The target is a DUF6292 family protein from Amycolatopsis magusensis.

Target sequence: MVPLLETNFELTRALRAYTAAVGSACGAGPESCTVDAGTPASAYIALDGRLPRYPDRDVALIWDERFGWAMAVETHSAEDLLVVAYLGHDLLARPAKVARFAANVLAGRPGLLEPPRLREAGAHDWLTDRLRPYVTELLKAS

Starting binder sequence: SDAEAARELQRAIRFLNYKIRNRVEGSVISLDLLEDAQDLIDRFSGSEDPEVKELLEKLKELVEEEVEKLLKKR

Predicted structure:
């Protein structure tokens, strides 16, 4: 059997729209956002802020379908990300909530260090349906 | 600019490394993500800046390795 591409165009579109909305709430443009609708579905947002503990390190938000949103810093090698806080229970937190989380962590507030186990990877039709409203909002803005 | 190129390449490398480290056993990185990374490689391939060239080599190696895994994956 030919290996099938694990492509989900609908999830990719929805995740891009959601991630862009979160990025916008955090002051990051679409050029700072990357998504992957593979398994696990994931997203990345580069941020301009700095953590007090790591003032010389780039920071990013990472979303993972299993663990939700997290704040991470780049390591000294600049090739890895170290998670410093997880948002917690809200897998698909609204953009404003993620922005408040990011602002709190950048201000030095501690967060969860253990990844919350919110769901198993997969079931991407469910995820696409939950994220579809963000596609609608993006189309209205265009 | 070469500084903007380096930042974009670094972001792509960081996200790909995250995906490699945190993937579900038996899963692959999506072709869309790998194609996006290849587009960055193509876009900046003409740079003469040593840092950009080094980042291009790193990203290219990562993409090649993951494409190979994708072609083997069922």
């Amino acid at each position: 059997m030919v290996p099938l591409l694990e492509t989900n165009f609908e999830l990719t579109r929805a995740l891009r729209a959601y991630t862009a909305a979160v990025g916008s709430a955090c002051g990051a443009g679409p050029e700072s956002c990357t998504v992957d609708a593979g398994t696990p579905a994931s997203a990345y947002i580069a941020l301009d802020g700095r953590l007090p503990r790591y003032p010389d390190r780039d920071v990013a938000l990472i979303w993972d379908e299993r663990f939700g949103w997290a704040m991470a810093v780049e390591t000294h090698s600049a090739e890895d990300l170290l998670v410093v806080a997880y948002l917690g229970h809200d897998l698909l937190a609204r953009p404003a909530k993620v922005a408040r989380f990011a602002a709190n962590v950048l201000a030095g507030r501690p967060g969860l260090l253990e990844p919350p186990r919110l769901r198993e990877a997969g079931a991407h039709d469910w995820l696409t349906d939950r994220l579809r409203p963000y596609v609608t909002e993006l189309l209205k803005a265009s | 600019s070469d500084a903007e190129a380096a930042r974009e390449l670094q972001r792509a490398i960081r996200f790909l490394n995250y995906k490699i480290r945190n993937r579900v056993e038996g899963s692959v990185i999506s072709l869309d993500l790998l194609e996006d990374a290849q587009d960055l490689i193509d876009r900046f391939s003409g740079s003469e800046d040593p840092e950009v060239k080094e980042l291009l080599e790193k990203l290219k190696e990562l993409v090649e390795e993951e494409v190979e895994k994708l072609l083997k994956k069922r």

All structures and outcomes here are unverified predictions from a structural model, not measurements.

## Variant 1: position 14

The modeled complex suggests that swapping the binder's arginine 14 to glutamate leaves binding about the same, so the starting design stays.

Arg14, in the first helix, forms salt bridges with the target's Asp58 and Glu74. Glu14 loses them and sits near Glu74's like charge, but hydrogen-bonds to target Tyr44, which may compensate.

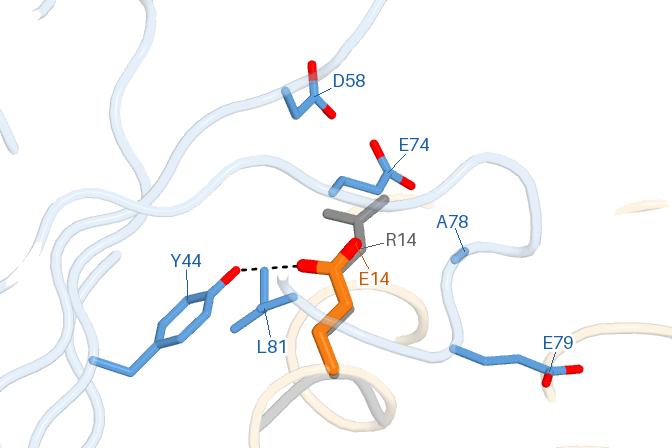
Arginine 14 to glutamate near target Tyr44, Asp58 and Glu74, with the old side chain gray, the new one orange and target residues blue. In every panel, a dashed line is a polar contact in that particular model; the text follows the consensus of the predictions, so the two can differ.

## Variant 2: positions 10 and 18

Given glutamine 10 to arginine and tyrosine 18 to tryptophan, the model expects improved binding. This becomes the best design so far.

Tyr18 touches target Ile62 and hydrogen-bonds to Asp64. The larger Trp18 gives up that bond but spreads across Ser42, Ile62, Asp64 and Leu81, while Arg10 only grazes target Ala78. Broader packing may help, though neither swap is tested alone.

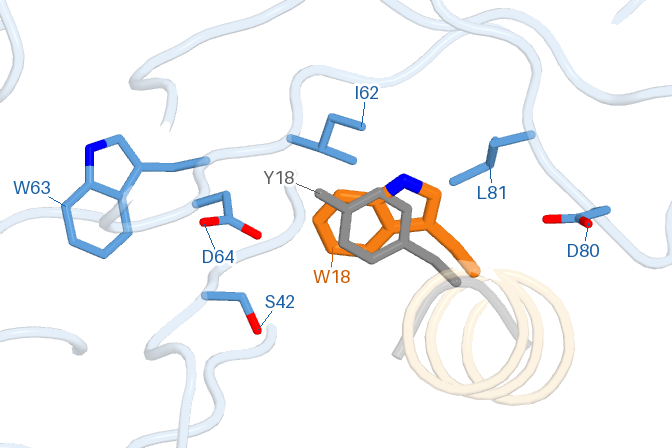
Tyrosine 18 to tryptophan among target Ser42, Ile62, Asp64 and Leu81.

## Variant 3: positions 17 and 74

The variant with asparagine 17 to tyrosine and arginine 74 to phenylalanine is predicted to bind far less tightly than the best design so far, and is dropped.

The model cannot place this binder reliably, so its new contacts are unknown. Asn17 hydrogen-bonds to the backbone of target Glu79, whereas Arg74 has no lasting contact. A bulky ring may not fit at 17, but either swap could be responsible.

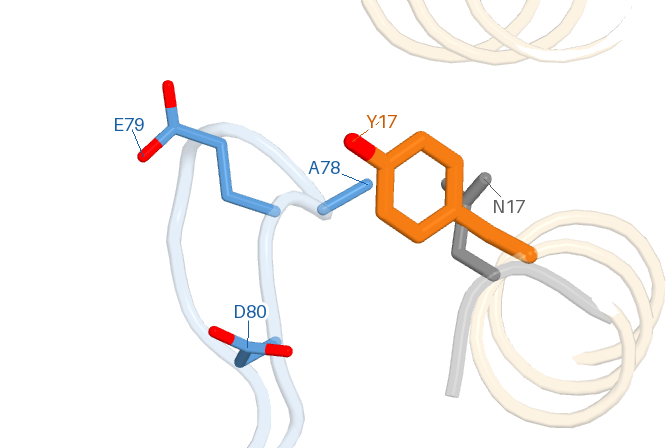
Asparagine 17 to tyrosine beside target Ala78, Glu79 and Asp80.

## Variant 4: position 28

Computationally, the binder carrying valine 28 to histidine compares favorably with the best design so far, and replaces it.

This loop position keeps its backbone hydrogen bond with target Thr39, and the histidine adds packing against Leu4, Gly38 and Thr39. Binder Lys73 also reaches target Leu4. The ring probably covers surface that valine leaves open.

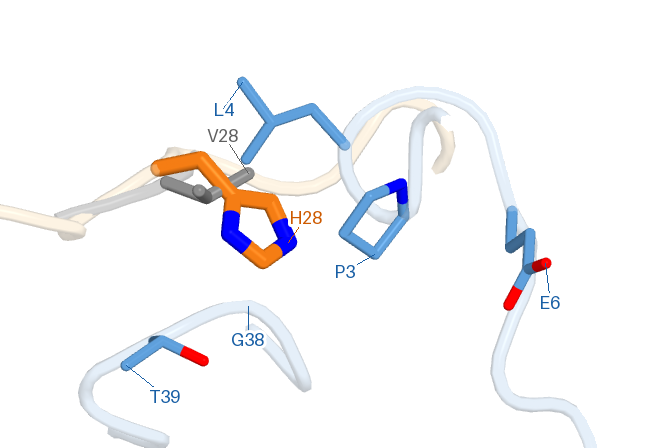
Valine 28 to histidine near target Leu4, Gly38 and Thr39.

## Variant 5: positions 19, 28 and 32

Swapping lysine 19 to leucine, histidine 28 to serine and aspartate 32 to asparagine makes the binder a worse predicted partner. None is kept.

Leu19 cannot reproduce lysine's salt bridge with target Asp36 or its hydrogen bonds to Ser42 and the Pro40 backbone. Ser28 retains the backbone bond but loses the ring's packing. Asn32 leaves target Thr7 and only brushes Thr12. Any of these losses could matter.

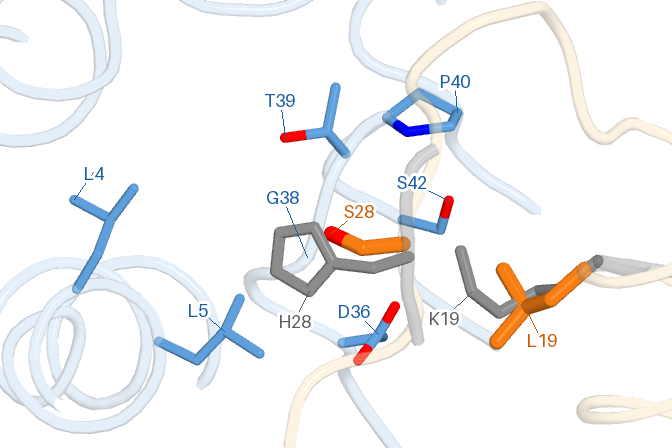
Histidine 28 to serine and lysine 19 to leucine around target Asp36, Thr39 and Ser42.

## Variant 6: positions 15 and 27

Per the model, phenylalanine 15 to valine with serine 27 to glutamine probably lowers affinity sharply. Both are discarded.

Phe15 lies across the target's strands at Thr34, Asp36, Ser42, Ala43 and Tyr44. With the smaller Val15 meeting Ser32, Thr34 and Tyr44, the binder docks differently. Position 27, in the loop, makes only glancing contact either way, so the missing ring is the likelier cause.

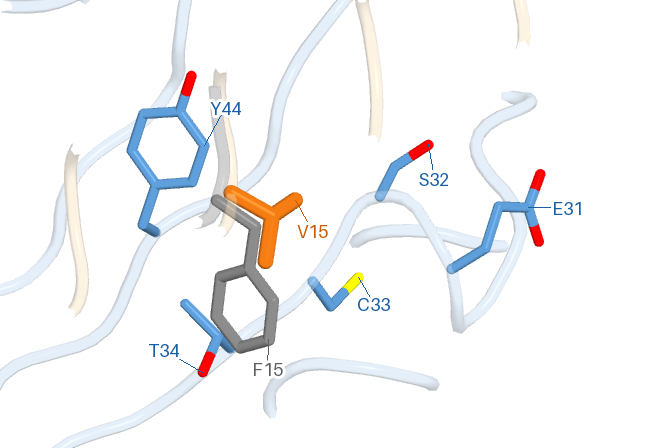
Phenylalanine 15 to valine near target Ser32, Thr34 and Tyr44, with the old binder laid onto the new pose.

## Variant 7: positions 23 and 32

The modeled complex suggests that arginine 23 to alanine with aspartate 32 to glutamate tightens binding. Both swaps carry forward.

Loop position 23 has no lasting target contact before or after. In the second helix, Glu32 keeps aspartate's contact with target Thr7 and adds a hydrogen bond to Thr12. Its extra reach is a plausible contributor.

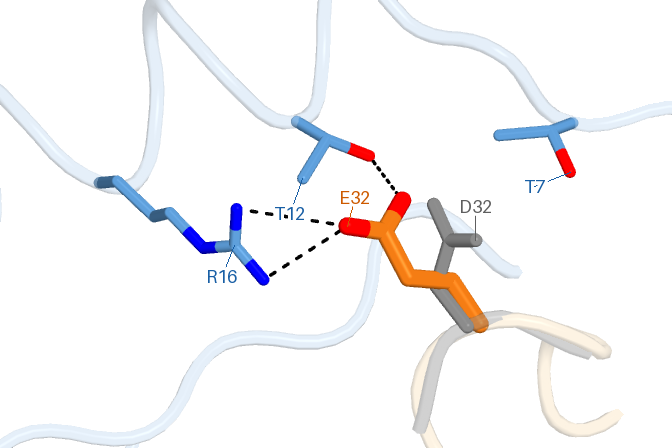
Aspartate 32 to glutamate near target Thr7, Thr12 and Arg16.

## Variant 8: positions 14 and 58

Given arginine 14 to alanine and lysine 58 to arginine, the model expects essentially unaltered binding. The best design so far stands.

Ala14 retains only contact with target Leu81, and Arg58 loses lysine's salt bridge to target Glu79. Meanwhile, binder Arg7 pairs with target Asp58. The lost bridges appear dispensable or replaceable, as is common for charges exposed to water.

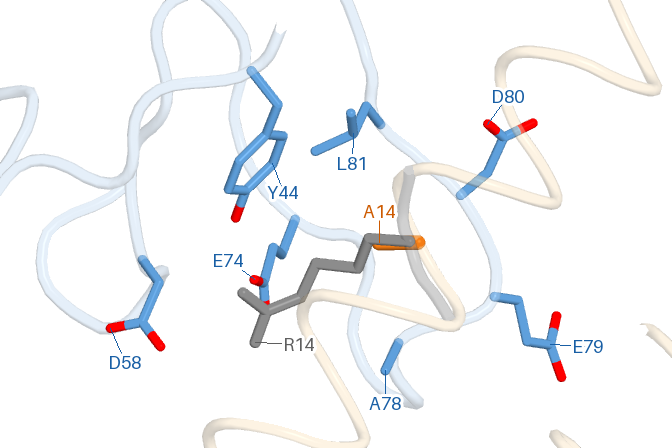
Arginine 14 to alanine near target Asp58, Glu74 and Leu81.

## Variant 9: positions 14, 17 and 29

The variant combining arginine 14 to alanine, asparagine 17 to serine and isoleucine 29 to proline is predicted to bind far less tightly, and is set aside.

Ala14 again loses the salt bridges, a change tolerated in variant 8, and Ser17 preserves the bond to target Glu79's backbone. Position 29 skims target Asp36 as before, but neighboring binder His28 loses its packing against Gly38 and Thr39. Proline's rigid backbone may distort the loop.

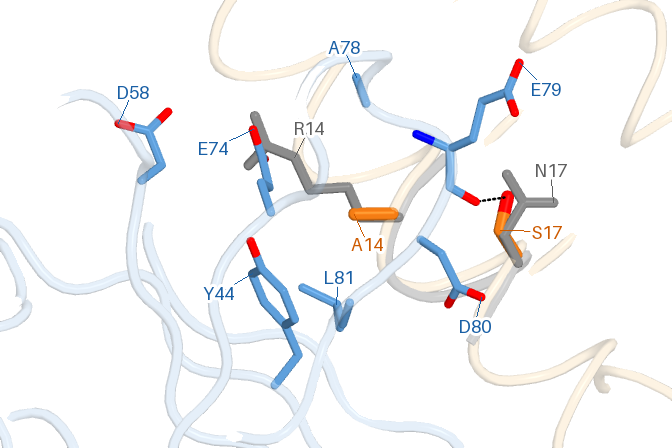
Arginine 14 to alanine and asparagine 17 to serine near target Glu74, Glu79 and Leu81.

## Variant 10: positions 21 and 33

Computationally, the binder carrying arginine 21 to lysine and leucine 33 to isoleucine compares very unfavorably with the best design so far, which stays.

Lys21 keeps the salt bridge to target Asp80 but loses a hydrogen bond to Leu81's backbone. Ile33 touches target Asp36 just as leucine does. Binder Arg11 and Phe15 lose contact with target Tyr44 and Ala43, respectively. These modest shifts do not readily explain so large a drop.

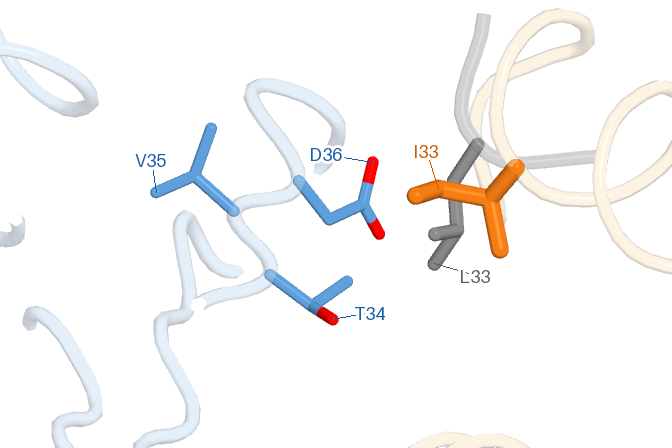
Leucine 33 to isoleucine beside target Thr34, Val35 and Asp36.

## Variant 11: positions 11 and 18

Swapping arginine 11 to histidine and tryptophan 18 to tyrosine makes little difference to predicted binding, and neither is adopted.

His11 stays against target Tyr44 and Ala46 and adds a hydrogen bond to Tyr44. Tyr18 keeps only Ile62 from tryptophan's broader patch. A gain may offset a loss, or tryptophan may matter less than variant 2 suggests.

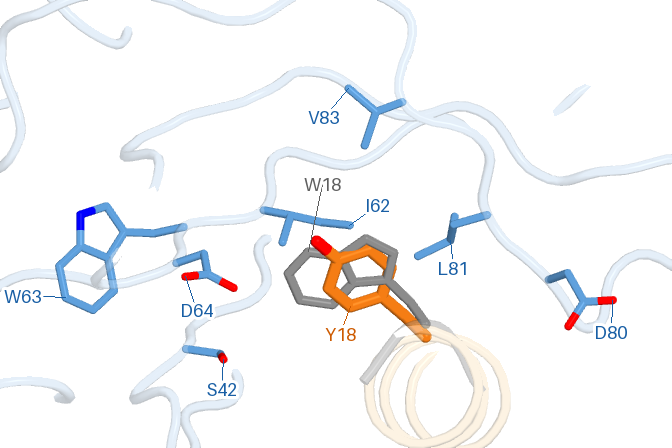
Tryptophan 18 to tyrosine near target Ser42, Ile62, Asp64 and Leu81.

## Variant 12: positions 11, 14 and 70

Per the model, arginine 11 to isoleucine, arginine 14 to glutamate and leucine 70 to proline together probably boost affinity. This becomes the best design so far.

Ile11 offers a nonpolar surface to target Tyr44 and Ala46 and also reaches Ser32. Glu14 again trades salt bridges for a hydrogen bond to Tyr44, while Pro70, in the third helix, loses leucine's contact with target Leu5. Binder Arg7 now engages target Ser32 and Asp48. Glu14 alone was neutral earlier, so a better fit around position 11 may contribute, but no variant isolates it.

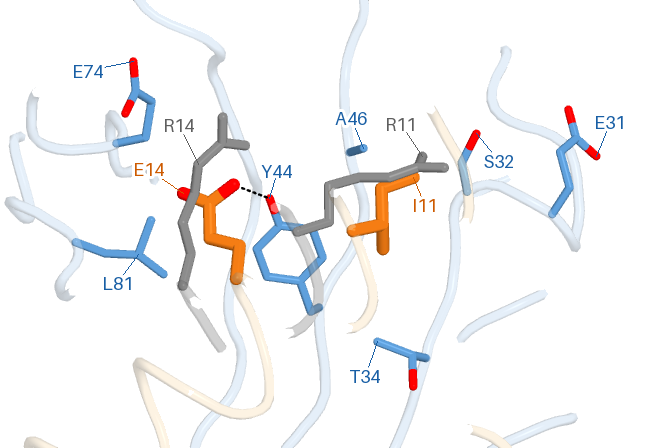
Arginine 14 to glutamate and arginine 11 to isoleucine around target Ser32, Tyr44, Ala46 and Glu74.

## Variant 13: positions 11, 18 and 28

The modeled complex suggests that isoleucine 11 to histidine, tryptophan 18 to tyrosine and histidine 28 to glycine together loosen binding. None carries forward.

His11 loses target Ser32, and Tyr18 loses Ser42. Gly28 makes backbone hydrogen bonds with target Glu6 and Thr39 but has no side chain to rest against them. Reduced packing at any of these sites could explain the decline.

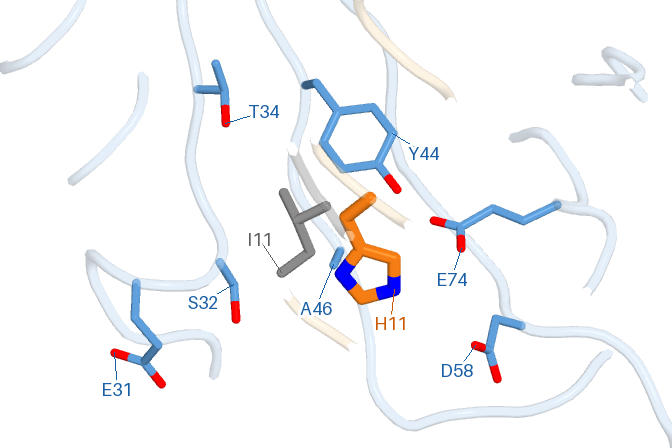
Isoleucine 11 to histidine near target Ser32, Tyr44 and Ala46.

## Variant 14: position 21

Given arginine 21 to lysine alone, the model expects about the same binding, so arginine stays.

Arg21 now rests against target Glu79, and Lys21 touches both Glu79 and Asp80. Either positive side chain seems to suit this acidic loop. That casts suspicion on Ile33 in variant 10, although the background has since changed.

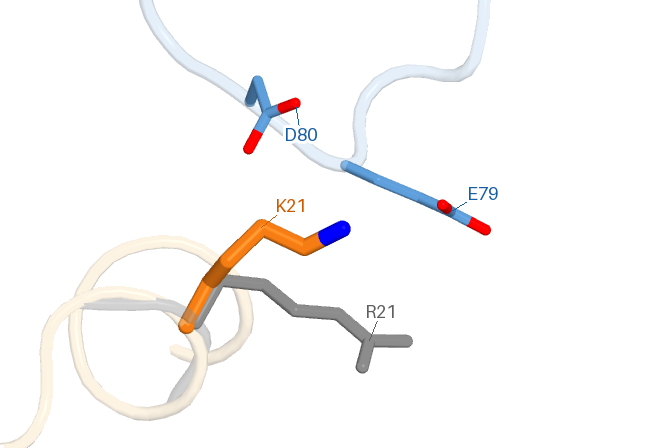
Arginine 21 to lysine beside target Glu79 and Asp80.

## Variant 15: positions 33 and 66

The variant with leucine 33 to isoleucine and glutamate 66 to glutamine is predicted to bind far less tightly, and is dropped.

Ile33 still meets target Asp36, and Gln66 gains only faint contact with Met1 and Val2. Elsewhere, binder Glu8, Ile11 and Ser30 lose contact with target Glu31, Ser32 and Ala37, respectively. Isoleucine branches close to the backbone and may disturb how the second helix sits.

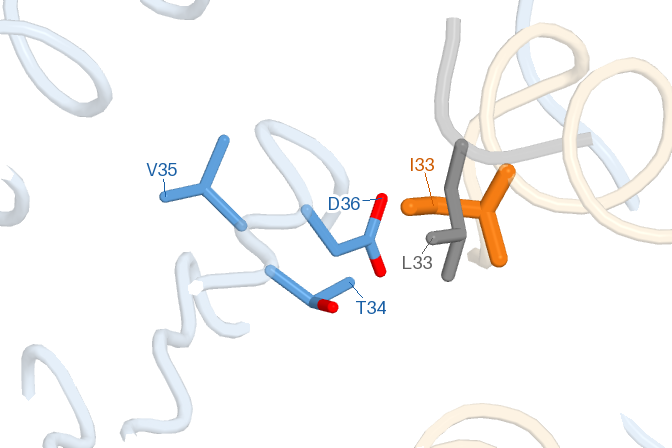
Leucine 33 to isoleucine against target Asp36, with Thr34 and Val35 nearby.

## Variant 16: positions 33 and 48

Computationally, the binder carrying leucine 33 to isoleucine and glutamate 48 to arginine fares far worse than the best design so far, and is not kept.

Loop position 48 stays clear of the target. Ile33 keeps its contact with target Asp36, but binder His28 loses its packing against Gly38 and Thr39. Every variant containing Ile33 falls sharply, whatever accompanies it, which implicates this swap even though its direct contact reveals little.

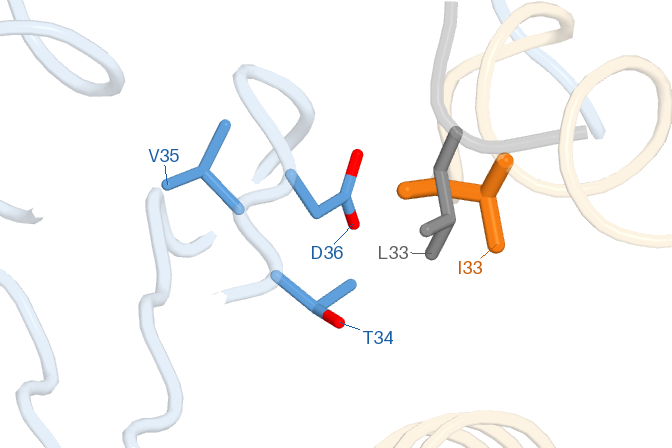
Leucine 33 to isoleucine alongside target residues Thr34 to Asp36.

## What the target wants

The best design overall is variant 12, predicted to bind far better than the start. It carries Arg10, Ile11, Glu14, Trp18, Ala23, His28, Glu32 and Pro70.

Final binder sequence: SDAEAARELRIAIEFLNWKIRNAVEGSHISLELLEDAQDLIDRFSGSEDPEVKELLEKLKELVEEEVEKPLKKR

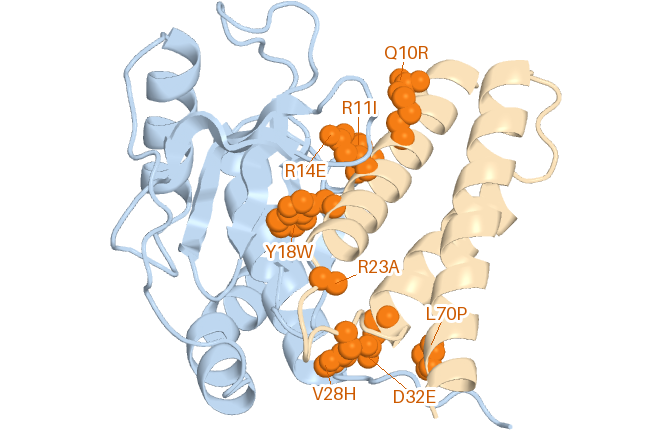
The final complex, with the target pale blue, the binder pale orange and side chains that differ from the start as orange spheres.

Along the binder's first helix, the predictions favor an aromatic ring at 15 over target Ser42 to Tyr44, and a positive Lys19 paired with target Asp36. More tentatively, they favor nonpolar Ile11 against target Tyr44 and Ala46, and a large ring at 18 over Ile62 and Leu81. Position 14 tolerates either charge, and 21 accepts arginine or lysine.

In the binder's loop and second helix, they favor histidine at 28 against target Gly38 and Thr39, glutamate at 32 reaching Thr7 and Thr12, and leucine at 33 beside Asp36.

The predictions argue most consistently against isoleucine at 33. On evidence from combined swaps, they also discourage shrinking 15 or 28, removing the charge at 19, a bulky ring at 17 and proline at 29.